The target was a bacterial cupin type-1 domain-containing protein.

Target sequence: MLVRRLSETPVEEWHRLRTHVLMDAGELGARHLSVTWIVLPGGAEQQLRSHEEAEQAYVVVRGSGTMSVAGDTQSVAEGDLILVPPATEHSMRNDGSEDFACLSIQSPPVAAEELYSDQLAEVAGYDDEDEY

Starting binder sequence: NKDEEILQEVFELAQKFEKEMDEIEEEEEKAGADSAEEERRFRRMKFRAKMEFLLELKEVVKKMNQ

The predicted pose of the binder on its target:
């Protein structure tokens, strides 16, 4: 078993969103979960998406935001747990000015590239550092 | 800082869950679960492990932010 610190966690920086991949699919012996820390600055949005095979949980760690799951929209705040069934459309946005941070957990694991592929497509022309 | 403490606790909970699920799967393989009843038993064990992880995680986040 390995101990990982936030300061040593690979950081993927995108123009509007930050993602910290804590446990990627297959990484560090992860066979059952993938875990990502996501930060949405004020006004940022994670666009509508779905994942065919994975169940997901979001846990709000800081701030508040708006989640849409299967077309049902609700405000969420620190400590809230939001479950997203497989193949269910969902999105989130930060209508406020302070950072909205949450944990994103998938079971079975989903590779970070697959989870955030639409954000990868939006990040054009900047690839300063690749620590694979 | 609080973010690093939360993430460290999350990481530890995730590792605990990984180990528990591996143990359940090893037991399932040894049992050779061929009946519907055995299959349901292992599904319930996995479900309980998942729910325990999520509840503990929620408590970690709430405690550290309160």
């Amino acid at each position: 078993m390995l101990v990982r610190r936030l300061s040593e966690t690979p950081v993927e920086e995108w123009h509007r969103l930050r993602t910290h991949v804590l446990m990627d699919a297959g990484e560090l012996g992860a066979r059952h979960l993938s875990v990502t820390w996501i930060v949405l600055p004020g006004g940022a949005e994670q666009q509508l998406r779905s994942h065919e095979e994975a169940e997901q949980a979001y846990v709000v760690v800081r701030g508040s935001g708006t989640m849409s799951v299967a077309g049902d929209t609700q405000s969420v705040a620190e400590g809230d747990l939001i479950l997203v069934p497989p193949a269910t459309e969902h999105s989130m946005r930060n209508d406020g000015s302070e950072d909205f941070a949450c944990l994103s957990i998938q079971s079975p694991p989903v590779a970070a590239e697959e989870l955030y592929s639409d954000q990868l497509a939006e990040v054009a022309g900047y690839d300063d550092e690749d620590e694979y | 800082n609080k973010d690093e403490e939360i993430l460290q606790e999350v990481f530890e909970l995730a590792q605990k869950f990984e180990k528990e699920m591996d143990e359940i799967e090893e037991e399932e393989e040894k049992a050779g679960a061929d009946s519907a009843e055995e299959e349901r038993r292992f599904r319930r064990m996995k479900f309980r492990a998942k729910m325990e992880f999520l509840l503990e995680l929620k408590e970690v986040v709430k405690k550290m932010n309160q």

Nothing was measured at the bench: all structures and all effects on binding were computed predictions.

## Variant 1: L55M

The starting binder served as the first parent sequence. Its L55, on helix 2, made no lasting contact with the target. As for replacing it with methionine, predicted binding matched that of the parent sequence. M55 did not engage the target either, so the exchange of nonpolar side chains probably went unfelt at the interface. Leucine was retained.

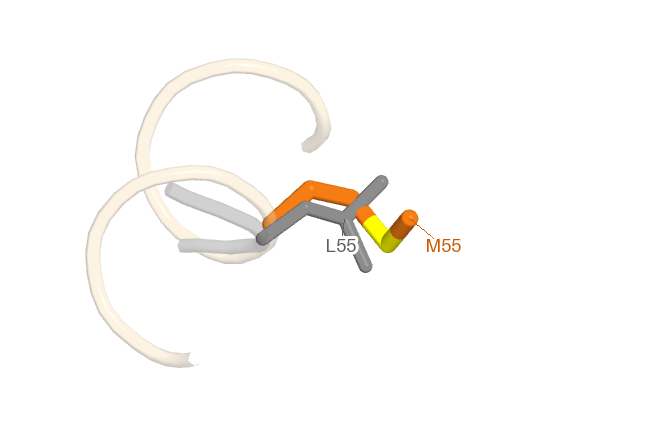
L55M is shown with the old side chain gray and the new one orange; target residues, otherwise blue, are too distant to appear. Each close-up shows one of several predicted models, with close polar atoms joined by dashes; the text counts only contacts that most of the models share.

## Variant 2: K50Q

Binder K50, on helix 2, only grazed target S107. With K50Q, the binder was expected to bind less avidly. Q50 also just brushed S107, while binder N65 gained contact with target E78. These contacts did not explain the decline, although glutamine's shorter nonpolar stem may have suited the site less well. The replacement was dropped.

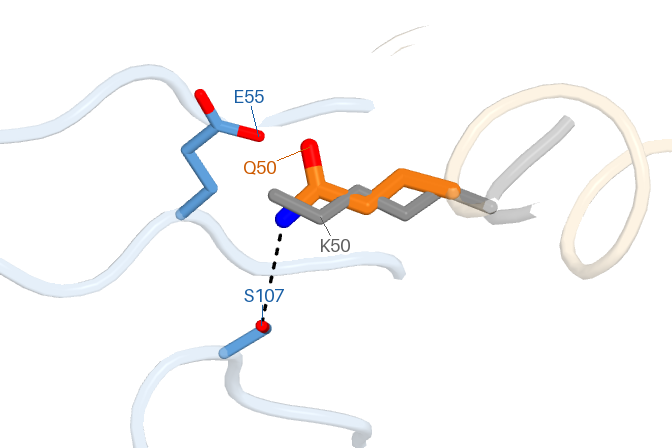
K50Q is shown with target E55 and S107.

## Variant 3: E18L

On helix 1, binder E18 lay against target M23, A30, R31 and H32 and hydrogen-bonded to the backbone of R31, H32 and L33. If leucine were put in its place, the model predicted, the target would find the binder a far looser partner. No reliable bound arrangement emerged, so new contacts could not be assigned. Leucine's side chain cannot accept hydrogen bonds, which probably cost the binder its hold on this target loop. E18 stayed.

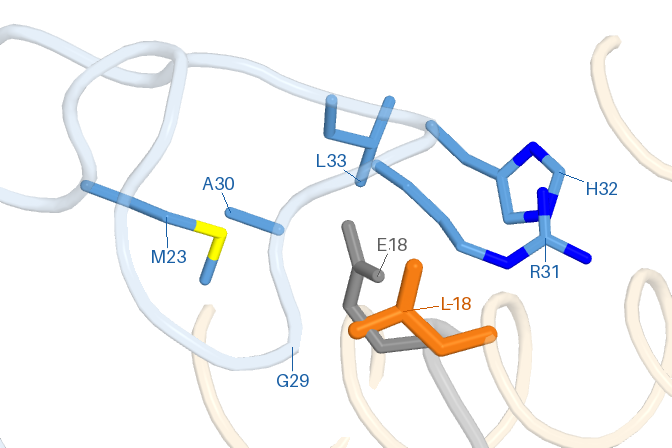
E18L is shown with target M23 and the stretch from G29 to L33.

## Variant 4: E25W

Binder E25, on helix 1, formed a salt bridge with target R31 and rested on H32. For E25W, computed binding was about that of the parent sequence. Tryptophan kept the H32 contact without the salt bridge, and binder N65 picked up target E78. The charge pair apparently contributed little, as is common where water competes for both partners. The replacement was not adopted.

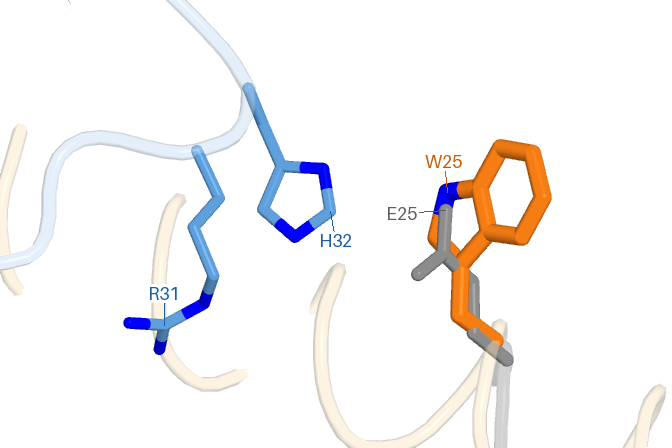
E25W is shown beside target R31 and H32.

## Variant 5: E4V

Near the start of helix 1, binder E4 leaned on target L6. With valine there, the binder was predicted to hold the target less firmly. V4 made no persistent target contact. Although more hydrophobic, the short, branched side chain probably could not span the gap that glutamate had crossed. E4 was kept.

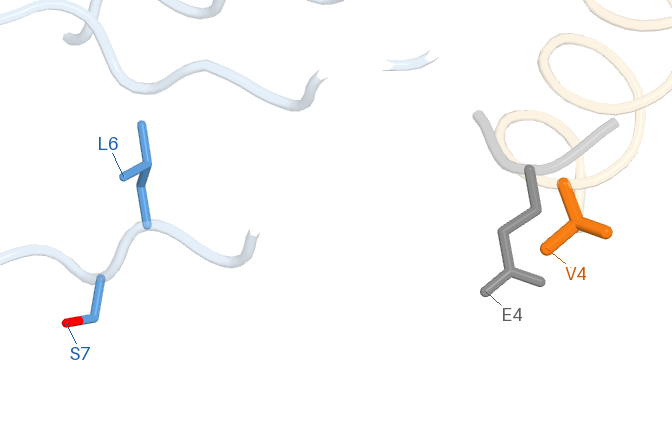
E4V is shown with target L6 and S7.

## Variant 6: E12K

Binder E12, on helix 1, had no regular partner on the target. With E12K engineered in, the target was expected to find the binder a tighter partner. K12 likewise stayed clear of the target, and binder L7 lost contact with target W37. Direct contacts did not account for the gain; the charge reversal may have eased repulsion within the glutamate-rich helix. This variant became the parent sequence.

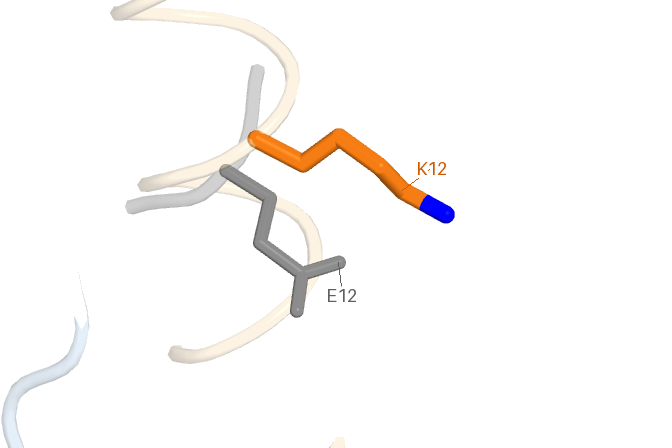
E12K is shown with no target residue near enough to draw.

## Variant 7: L7A

Binder L7, on helix 1, sat against target R5, L6 and L22. In the case of L7A, modelled binding was tighter. Alanine kept L6 and L22 and touched W37 instead of R5. Elsewhere, binder I6 reached target V61, binder K58 shifted from target G79 to L81, and binder L57 lost target L103. The smaller side chain may have let the helix settle better onto this hydrophobic patch. L7A joined E12K in the parent sequence.

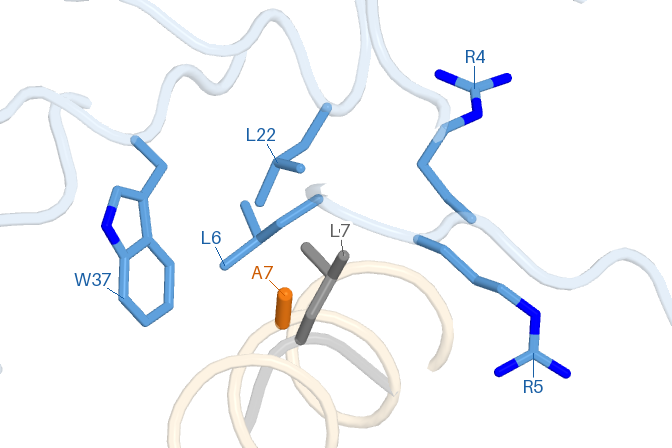
L7A is shown among target R4, R5, L6, L22 and W37.

## Variant 8: E18N

In the new parent sequence, binder E18 touched target A30 and H32 and hydrogen-bonded to the backbone of R31, H32 and L33. With E18N, the binder was predicted to bind much as before. Asparagine lay against target G29, A30 and H32 and preserved the backbone bonds to R31 and H32, while binder F11 lost target L28. Set beside E18L, this suggested that hydrogen bonding mattered more here than negative charge. The parent sequence kept E18.

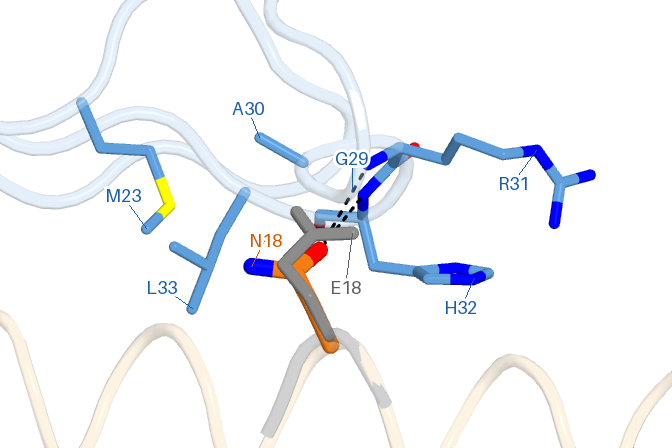
E18N is shown with target M23, G29, A30, R31, H32 and L33.

## Variant 9: F47Q

Binder F47, on helix 2, had no sustained contact with the target. If it were changed to glutamine, the target was predicted to gain a tighter partner. Q47 formed no stable contact either, and binder F11 lost target L28, so the contacts left the improvement unexplained. A polar residue may simply have suited a position that the target did not cover. F47Q was carried forward.

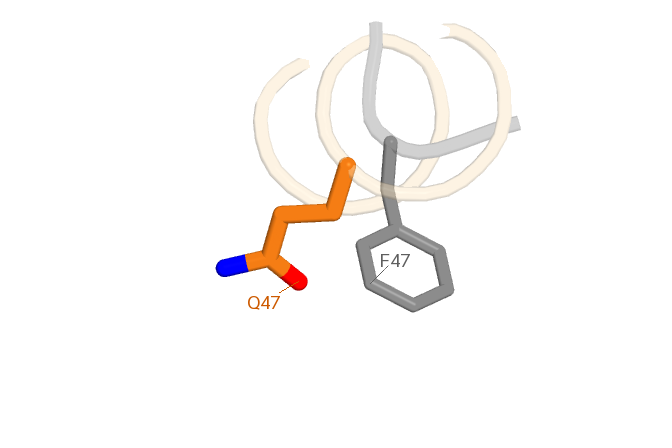
F47Q is shown without target residues, none being close enough.

## Variant 10: K50L

Binder K50 now made a salt bridge with target E55 and a hydrogen bond to S107. As for K50L, the computed result was tighter binding. Leucine gave up both polar interactions and nestled against S107. Along helix 2, binder F53 and L54 gained contact with target I105, and binder L57 regained target L103. Better nonpolar packing across the target's strands probably outweighed the lost bonds, which had required partly stripping water from a charge. K50L entered the parent sequence.

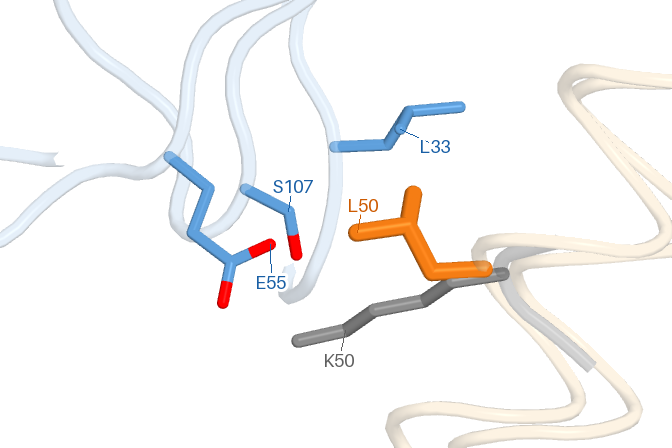
K50L is shown with target L33, E55 and S107.

## Variant 11: L57W

Binder L57, on helix 2, fitted against the target's strand residues V59, L103 and I105. With L57W, the binder was expected to bind far less avidly. Tryptophan touched the same residues, but binder N65 lost its hydrogen bond to target E78. New contacts also appeared: binder Q8 bonded to the backbone of target R4, and binder Q15 and V61 met target L2 and V59, respectively. Such scattered changes suggested that the bulky ring had pushed the binder into a poorer position. L57 was retained.

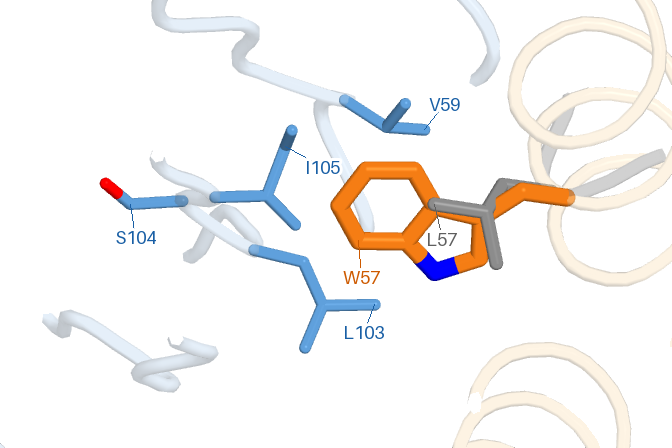
L57W is shown against target V59, L103, S104 and I105.

## Variant 12: V10A

On helix 1, binder V10 contacted target L22 and L103. Were V10A introduced, the model indicated, the target would find the binder an essentially unchanged partner. Alanine kept only L103, while binder Q8 met target V3 and binder V61 met target V59. These additions may have offset the lost packing. Valine remained in the parent sequence.

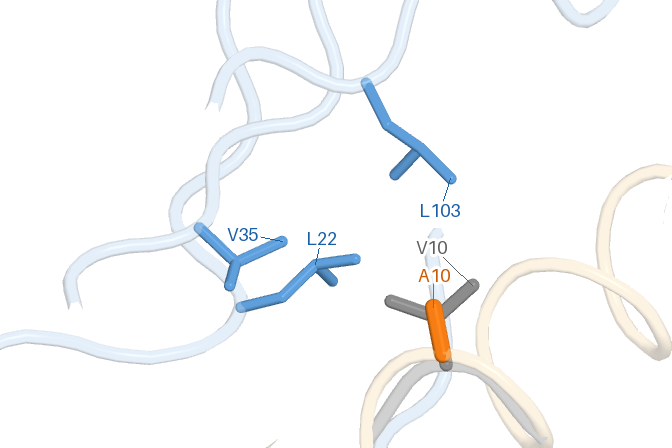
V10A is shown with target L22, V35 and L103.

## Variant 13: E25L

Binder E25 still paired with target R31 and lay against H32. For E25L, predicted affinity stayed close to that of the parent sequence. Leucine maintained the H32 contact, and binder Q8 reached target V3. As with tryptophan, the salt bridge vanished without evident cost, again suggesting that it was dispensable. The replacement was set aside.

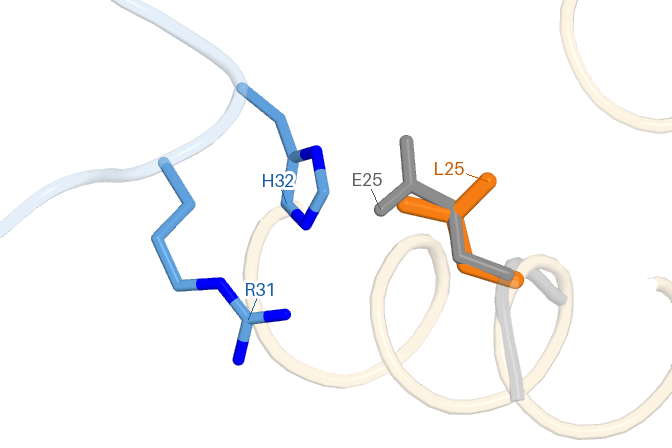
E25L is shown next to target R31 and H32.

## Variant 14: L57M

Binder L57 occupied the patch formed by target V59, L103 and I105. With methionine in its place, the binder was expected to bind about as avidly as before. M57 kept those partners, and binder V61 added target V59. Being flexible and close to leucine in volume, methionine probably fitted a space that tryptophan had overfilled. The parent sequence was left as it was.

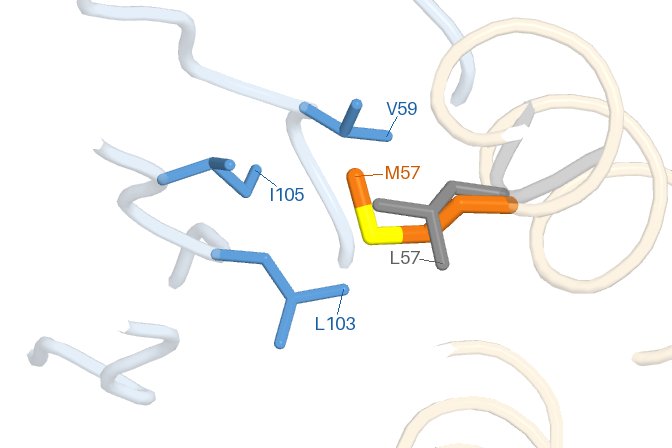
L57M is shown with target V59, L103 and I105.

## Variant 15: F53L

Binder F53, on helix 2, rested on target L33 and I105. If F53L were built in, the target was predicted to have an equally good partner. Leucine reached only L33, and binder L57 lost target V59. Despite the thinner packing, an aromatic ring seemed unnecessary when another sizeable nonpolar group took its place. F53 was kept.

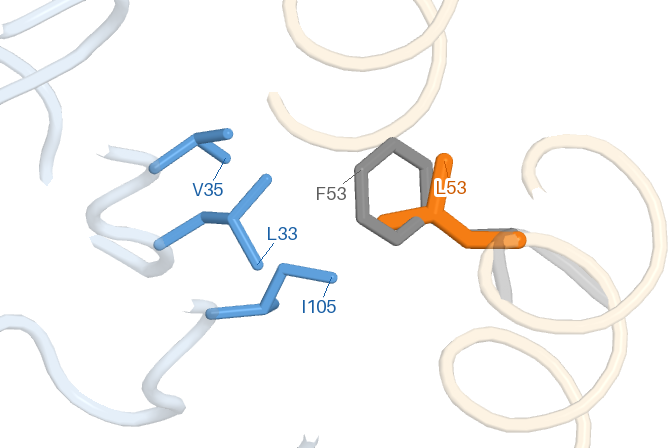
F53L is shown with target L33, V35 and I105.

## Variant 16: E25D

E25D shortened the binder side chain that formed the salt bridge to target R31 and touched H32. For this replacement, modelled binding resembled that of the parent sequence. Aspartate lost the bridge and only skimmed H32, while binder F53 lost target I105. With aromatic, aliphatic and short acidic residues all tolerated, position 25 appeared to lie at a permissive edge of the interface. E25 stayed.

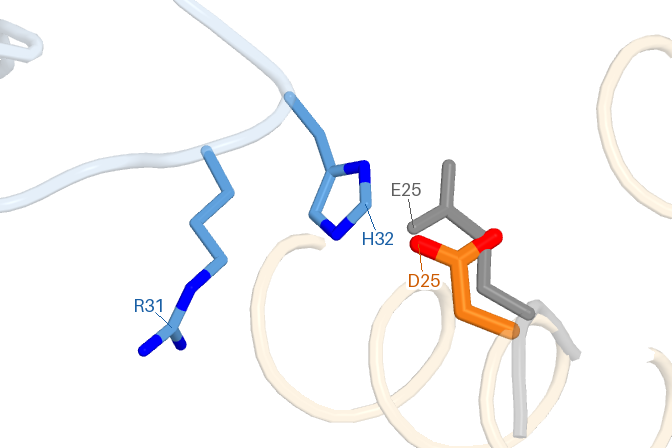
E25D is shown near target R31 and H32.

## Variant 17: L50V

Binder L50, introduced in variant 10, lay against target S107. With L50V, the binder was predicted to bind much less avidly. Valine had no lasting target contact, and binder L54 lost target A57 and I105, although binder F11 gained target L22 and L28. Hydrophobicity alone was apparently insufficient: valine is shorter than leucine and less favorable in a helix, and either property could have unsettled the neighboring packing. L50 was retained.

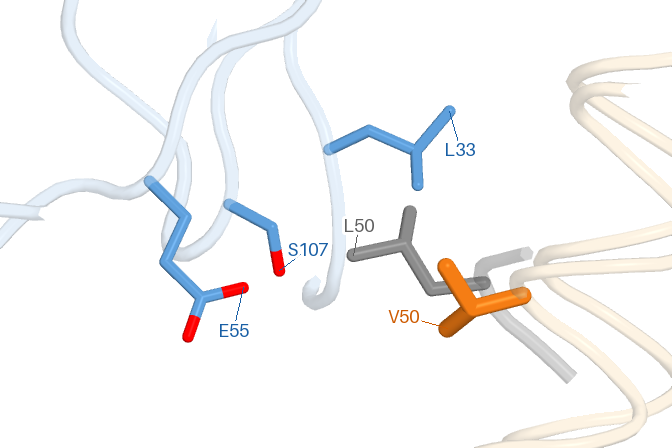
L50V is shown with target L33, E55 and S107.

## Variant 18: E18L

E18L was next made in the current parent sequence, where binder E18 touched target A30 and H32 and bonded to the backbone of R31, H32 and L33. With this replacement engineered in, the target was expected to find the binder a far looser partner. Leucine still met A30 and H32, but the backbone bonds disappeared, as did the hydrogen bond from binder N65 to target R62.

Binder E25 and Q47 gained hydrogen bonds to target H32 and E55, respectively, and binder V61 touched target V59, yet these did not compensate. The likely fault was a nonpolar group facing backbone amides that glutamate or asparagine could engage. E18 was kept.

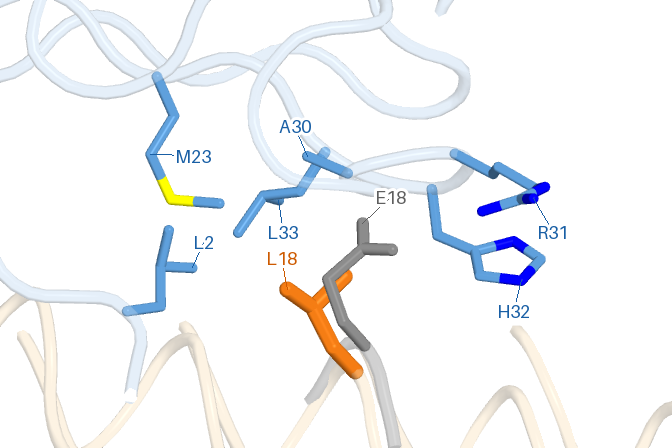
E18L is shown with target L2, M23, A30, R31, H32 and L33.

## Variant 19: Q8I

Binder Q8, on helix 1, had no consistent target contact. As for Q8I, computed binding was about the same as for the parent sequence. Isoleucine did reach target V3 and R5, but these peripheral contacts perhaps buried too little surface to matter. The replacement was not adopted.

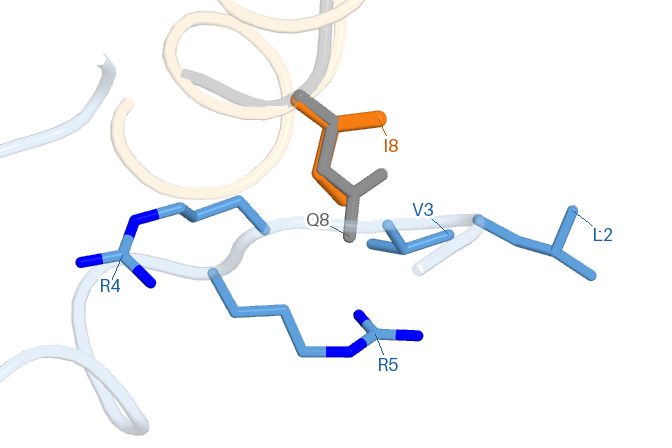
Q8I is shown beside target L2, V3, R4 and R5.

## The resulting design

The best design overall carried L7A, E12K, F47Q and K50L. It was predicted to bind far better than the starting binder, and its interface was modelled with confidence.

Final sequence: NKDEEIAQEVFKLAQKFEKEMDEIEEEEEKAGADSAEEERRFRRMKQRALMEFLLELKEVVKKMNQ

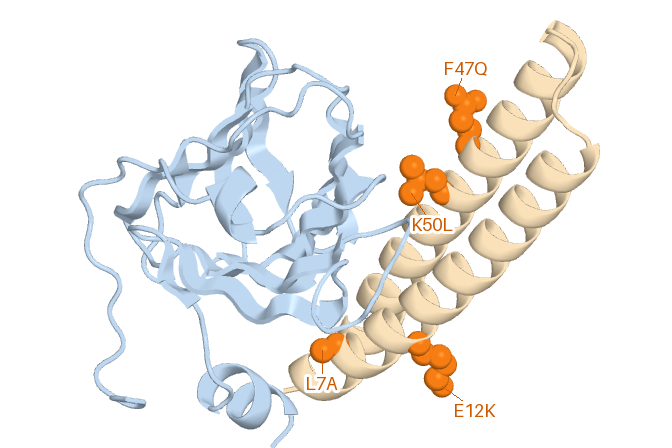
The whole final complex is shown with the target pale blue, the binder pale orange and the side chains that differ from the start as orange spheres.

The predictions favored a binder that covered the target's hydrophobic strands with nonpolar side chains of suitable size. On helix 2, this meant leucine at position 50 beside target S107, phenylalanine or leucine at 53 against target L33, and leucine or methionine at 57 against target V59, L103 and I105. On helix 1, alanine was preferred to leucine at 7, facing target L6, L22 and W37, and either valine or alanine served at 10. Binder F11, F17 and L54 extended this surface, and binder D3, D22 and N65 added polar contacts, but none of these was varied.

At the target's R31–L33 loop, the predictions favored a hydrogen-bond acceptor at binder position 18, either glutamate or asparagine. Away from direct contact, they preferred lysine at 12 and glutamine at 47, while positions 8, 25 and 55 were indifferent to the replacements tried. The choices to avoid, by predicted binding, were leucine at 18, tryptophan at 57 and valine at 50, and less severely glutamine at 50 and valine at 4.